Engineer: How can a helical minibinder grip a stretch of strands and loops that mixes nonpolar side chains with polar backbone? That is the problem posed by this site on a DUF5666 domain-containing protein.

The target is: MASAPKAFYRAALPTALTAVYTVPAAGQAVITNIVATNSATTSASVTVRLGGVPLLANVGIAPHGVLTLDVRQVLNAGDKIEVQGNAAQALTHISGVEVS

The starting binder is: SPYWENFLNIYQGQRAQVIEAVEEGDEEVIELFISSLKMPFDNLVEQMGGKEEDKVEELREKFEELVEALENGASADEVEKLLDEVINFAKEQA

Folding the sequences together gives this model.
Amino acid sequence: MASAPKAFYRAALPTALTAVYTVPAAGQAVITNIVATNSATTSASVTVRLGGVPLLANVGIAPHGVLTLDVRQVLNAGDKIEVQGNAAQALTHISGVEVS
Amino acid sequence: SPYWENFLNIYQGQRAQVIEAVEEGDEEVIELFISSLKMPFDNLVEQMGGKEEDKVEELREKFEELVEALENGASADEVEKLLDEVINFAKEQA
């Protein structure tokens, strides 16, 4: 059993709900940190689903604001991370550990 | 392959936003999208771990051409063409 730190996502949020990571067969992942930053002058929103279930559901980020979440969310083989936003400048980092 | 699918999904999900940033000439946003598009490529290389090396290298050539066009201020039409070359190649592998 090996574990490695991993950046599961580090990008702008697509405007459609999008699967961006799938846990490999016979593996697991643990999400430990999510940071979303809004560089726009208007409010942005962030949606994150883990294994098909919302962790963040259309959560607002104030202009020039930041959202920080420390968690321990387990994903089993085949589970997906899905993301969605409503502003091009809401950049989101999703980090943790991939276990194989 | 979930690795090719994840790569494809990210590029498809950001396609319109990248083209819009280029049309608007927003250099800061374009730079952010260059970084956003690099992440799934780096992840694909890592997850493949040396497997499908010829396909990964063909993708690298297309990816680098797209990045060069973005850095050099290519037109939206050229960027759309290069984005679609990457996307279509990834679809063939997924």

Analyst: All the structures and binding outcomes here are computed predictions, not measurements.

Engineer: In the binder, Gln17 on helix 1 hydrogen-bonds to the target's Leu13 backbone. On helix 2, Leu32 meets target Leu91, and Met39 meets target Tyr9 and Arg10. Is Q17A+L32I+M39F tolerated without loss of affinity?

Analyst: Yes, predicted affinity even improves greatly, making this the running best. Ala17 loses the bond, Ile32 retains Leu91, and Phe39 spans target Ala7 through Arg10. The ring plausibly covers that strand better, but this variant cannot apportion credit.

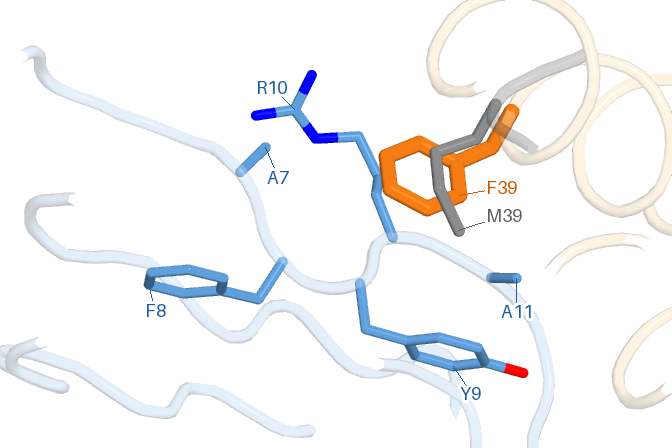
M39F, with the old side chain gray, the new one orange, and target Ala7 through Ala11 blue. The close-ups each come from a single predicted structure, whose polar contacts are dashed; the text follows the consensus of the predictions, so the two can differ.

Engineer: Binder Gln14 hydrogen-bonds to target Tyr9 and the Ala12 backbone. What happens to binding with Q14L?

Analyst: Predicted binding improves, and the edit carries forward. Leu14 rests against target Ala12 and Pro14, so burying nonpolar surface probably outweighs the lost bonds.

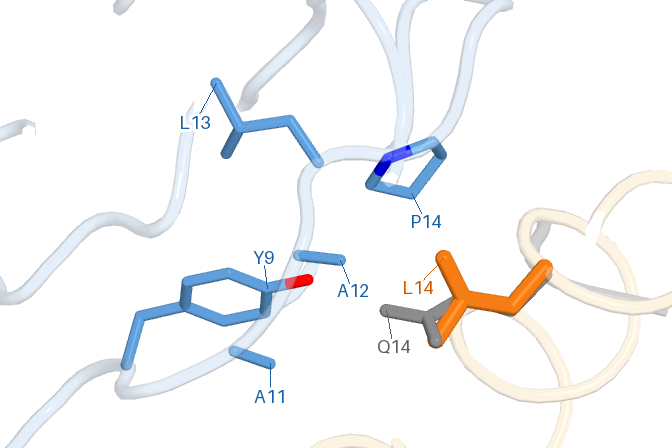
Q14L beside target Tyr9, Ala12 and Pro14.

Engineer: With that leucine against target Ala12 and Pro14, would you keep L14I or drop it?

Analyst: Drop it; modelled binding suffers badly. Ile14 retains Pro14 but loses Ala12. Branching nearer the backbone seems to spoil the fit, although the two side chains are equal in size.

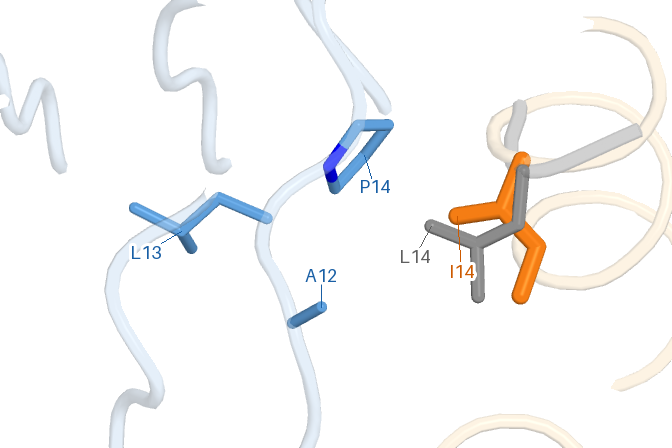
L14I beside target Ala12, Leu13 and Pro14.

Engineer: Binder Tyr3 only grazes target Pro24. Is Y3M tolerated?

Analyst: Yes, with predicted affinity about unchanged, so the running best stands. Met3 makes no lasting contact, suggesting the ring contributes little.

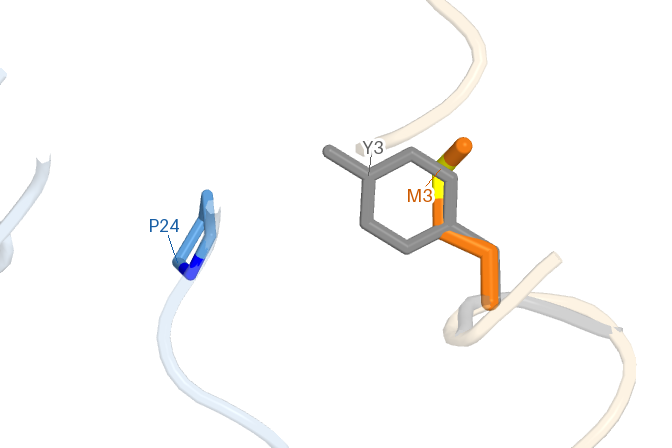
Y3M beside target Pro24.

Engineer: Binder Phe39 lies along target Ala7 through Arg10. What happens with F39Q?

Analyst: Binding is expected to deteriorate sharply. Gln39 reaches only target Tyr9 and Arg10, as methionine does. This single edit supports the idea that phenylalanine's broad, nonpolar face matters.

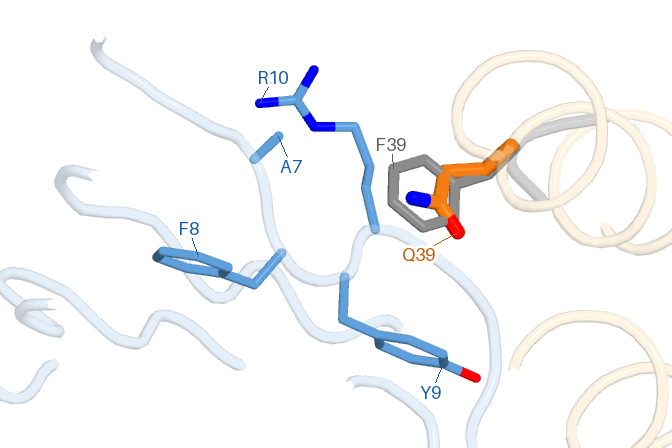
F39Q beside target Ala7 through Arg10.

Engineer: Binder Asn9 hydrogen-bonds to the target's Ala19 backbone, Gly13 brushes target Pro14 and Thr15, and Phe39 covers the strand. Would you keep N9Y+G13W+F39W?

Analyst: Drop it; predicted binding suffers greatly, and no reliable bound arrangement emerges. Three larger side chains may crowd the interface, but none can be blamed individually.

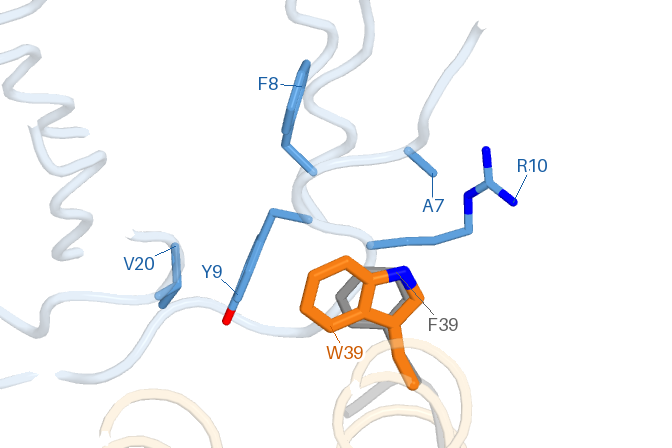
F39W beside target Ala7 through Arg10 and Val20.

Engineer: Binder Ala17 scarcely reaches target Ala87. Is A17K tolerated?

Analyst: Yes, computed affinity stays about level, and the running best retains alanine. Lys17 leans on target Thr15, perhaps gaining too little to repay restraining a flexible chain.

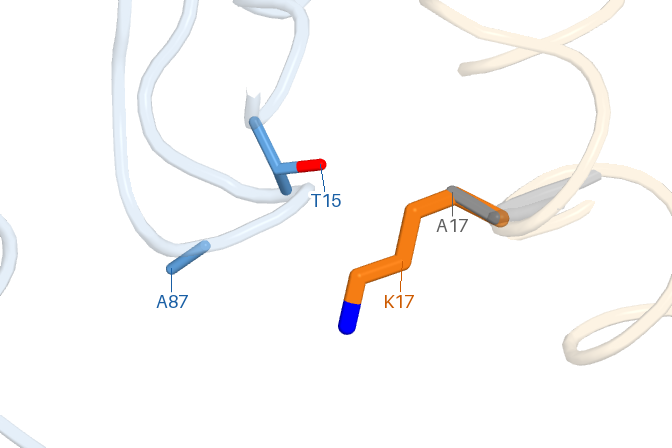
A17K beside target Thr15 and Ala87.

Engineer: Binder Asn6 sits against target Val20 and Tyr21. What happens when the binder carries N6Y?

Analyst: Predicted binding deteriorates markedly. Tyr6 keeps both neighbours and adds packing and a backbone hydrogen bond at target Thr22, while binder Pro2 loses its contact there. The ring may displace the helix's start, though the contacts hardly explain so large a loss.

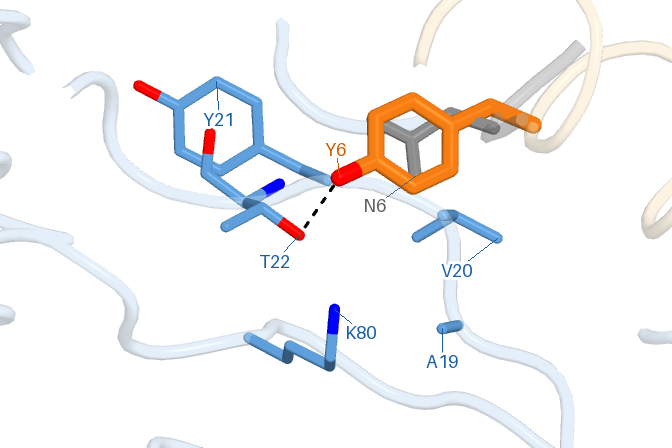
N6Y beside target Val20, Tyr21 and Thr22.

Engineer: Back at binder Tyr3, which skims target Pro24, would you keep Y3K or drop it?

Analyst: Either way; modelled binding hardly shifts, so tyrosine stays. Lys3 finds no stable partner, and binder Pro2 leaves target Thr22. As with methionine, the position appears peripheral.

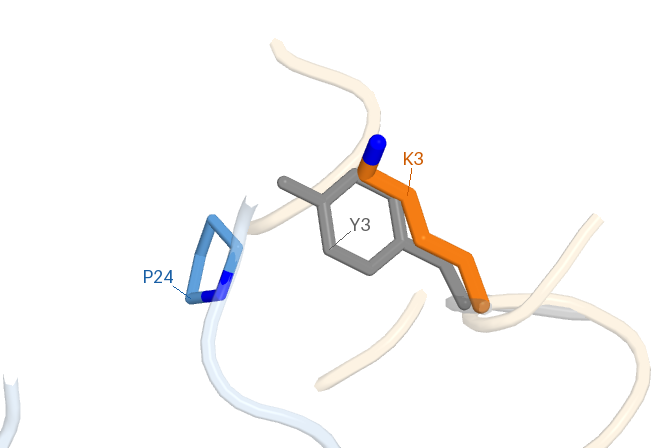
Y3K beside target Pro24.

Engineer: On binder helix 2, Ser36 touches target Ala11 and hydrogen-bonds to the Ala12 backbone. Is S36A tolerated?

Analyst: No, much of the predicted affinity is lost. Ala36 still touches Ala11 but lacks the hydroxyl, probably leaving a polar backbone group covered without a partner.

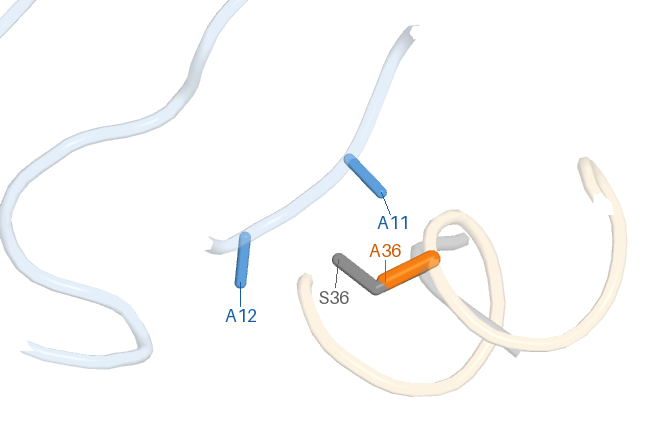
S36A beside target Ala11 and Ala12.

Engineer: Binder Ile10 contacts target Tyr9 and Val20, Ile32 contacts target Ala88 and Leu91, and Glu46 just reaches target Lys6. What happens with I10V+I32R+E46L?

Analyst: Computed binding deteriorates steeply. Val10 keeps both partners, Arg32 touches Leu91 and hydrogen-bonds to target Ser39, and Leu46 has no persistent contact. Thinner packing or less favorable charge could be responsible; the edits cannot be separated.

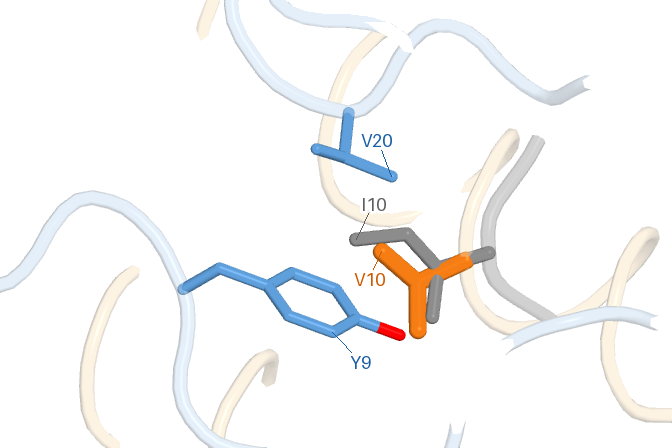
I10V beside target Tyr9 and Val20.

Engineer: Binder Ile10 again meets target Tyr9 and Val20, Gly13 skirts target Pro14 and Thr15, and Phe33 meets target Ala12 and Ala88. Keep or drop I10V+G13P+F33I?

Analyst: Drop it; predicted binding suffers severely, and the binder's placement becomes uncertain. Proline may distort helix 1 while the other edits remove packing, but no single cause is established.

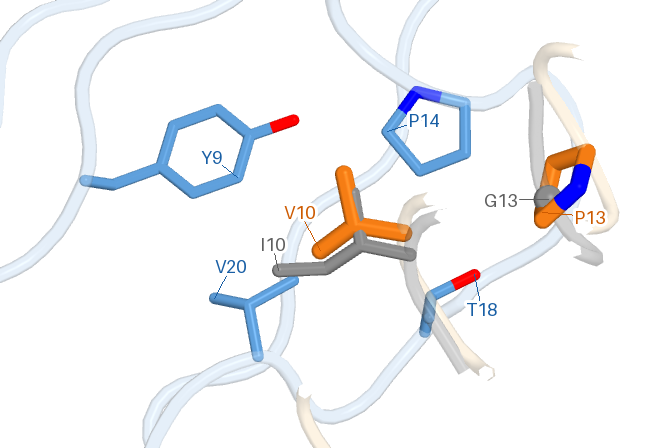
I10V+G13P beside target Tyr9, Pro14, Thr18 and Val20.

Engineer: Binder Ala17 still has only its faint contact with target Ala87. Is A17Q, which restores the starting residue, tolerated?

Analyst: Yes, and predicted affinity even improves, giving a new running best. Gln17 hydrogen-bonds to the backbone of target Leu13 and Thr15 and nestles against Pro14 and Thr15. Its amide can both donate and accept hydrogen bonds, which likely suits this loop. Binder Asn6 also gains a bond to the target's Thr22 backbone.

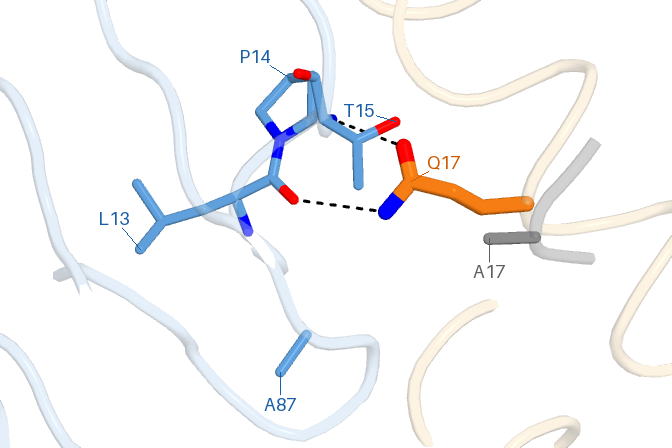
A17Q beside target Leu13, Pro14, Thr15 and Ala87.

Engineer: With binder Gln17 bonded to that loop, what happens with Q17V?

Analyst: Binding is predicted to fall sharply. Val17 touches target Gln89 instead of the loop. A short, nonpolar side chain cannot replace the hydrogen bonds, which probably explains the loss.

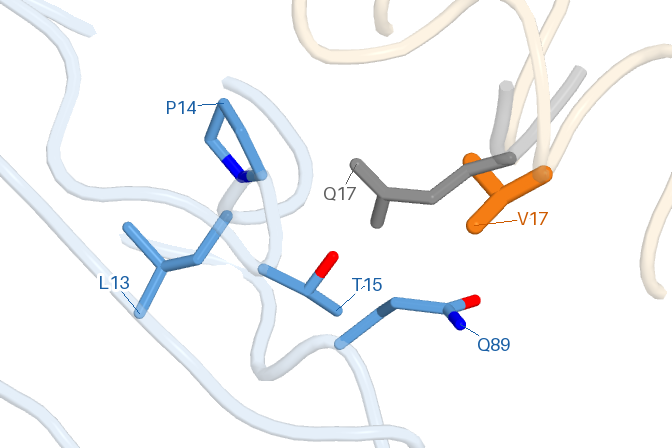
Q17V beside target Leu13, Pro14, Thr15 and Gln89.

Engineer: Binder Gly13 lightly touches target Pro14, Thr15 and Thr18. Would you keep G13L?

Analyst: Drop it; modelled binding suffers heavily, with no dependable complex. The helix probably passes too close to the target for a bulky side chain, consistent with the variants containing tryptophan or proline here.

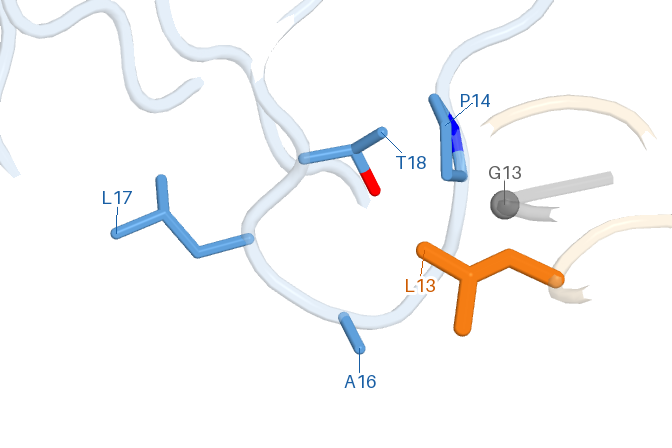
G13L beside target Pro14, Ala16, Leu17 and Thr18.

Engineer: Binder Gln17 holds the backbone of target Leu13 and Thr15. Is Q17H tolerated?

Analyst: No, predicted affinity drops greatly. His17 contacts target Thr15 and Ala87 but makes neither bond. As lysine also suggests, polarity alone seems insufficient without glutamine's reach and geometry.

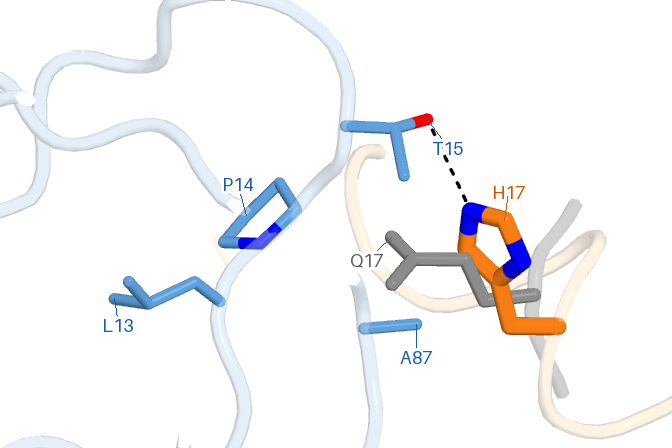
Q17H beside target Leu13, Pro14, Thr15 and Ala87.

Engineer: Which design is best overall?

Analyst: The one carrying Q14L+L32I+M39F, with Gln17 restored. It has a confidently modelled interface and is predicted to bind far better than the start.

Its sequence is: SPYWENFLNIYQGLRAQVIEAVEEGDEEVIEIFISSLKFPFDNLVEQMGGKEEDKVEELREKFEELVEALENGASADEVEKLLDEVINFAKEQA

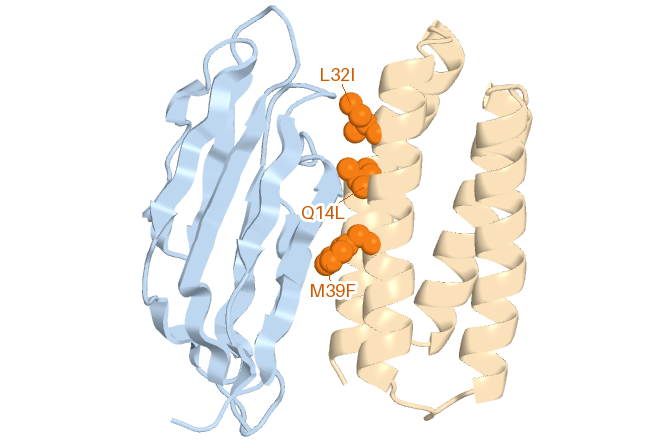
The final complex, with the target pale blue, the binder pale orange, and side chains that differ from the start as orange spheres.

Engineer: What does this target want from a binder?

Analyst: The predictions favor closely fitted nonpolar side chains: binder Phe39 along target Ala7 through Arg10, and binder Leu14 against target Ala12 and Pro14. The binder's Ile10, Ile32 and Phe33 add packing, though no variant isolates them. The target's backbone appears to want well-placed polar partners, especially binder Gln17 and Ser36, with Asn6 and Asn9 also supplying hydrogen bonds.

On the binder, the predictions favor keeping glycine at 13 and avoiding tyrosine at 6, isoleucine at 14, glutamine at 39, and any loss of the amide at 17 or the hydroxyl at 36. Position 3, at the rim, has room to vary.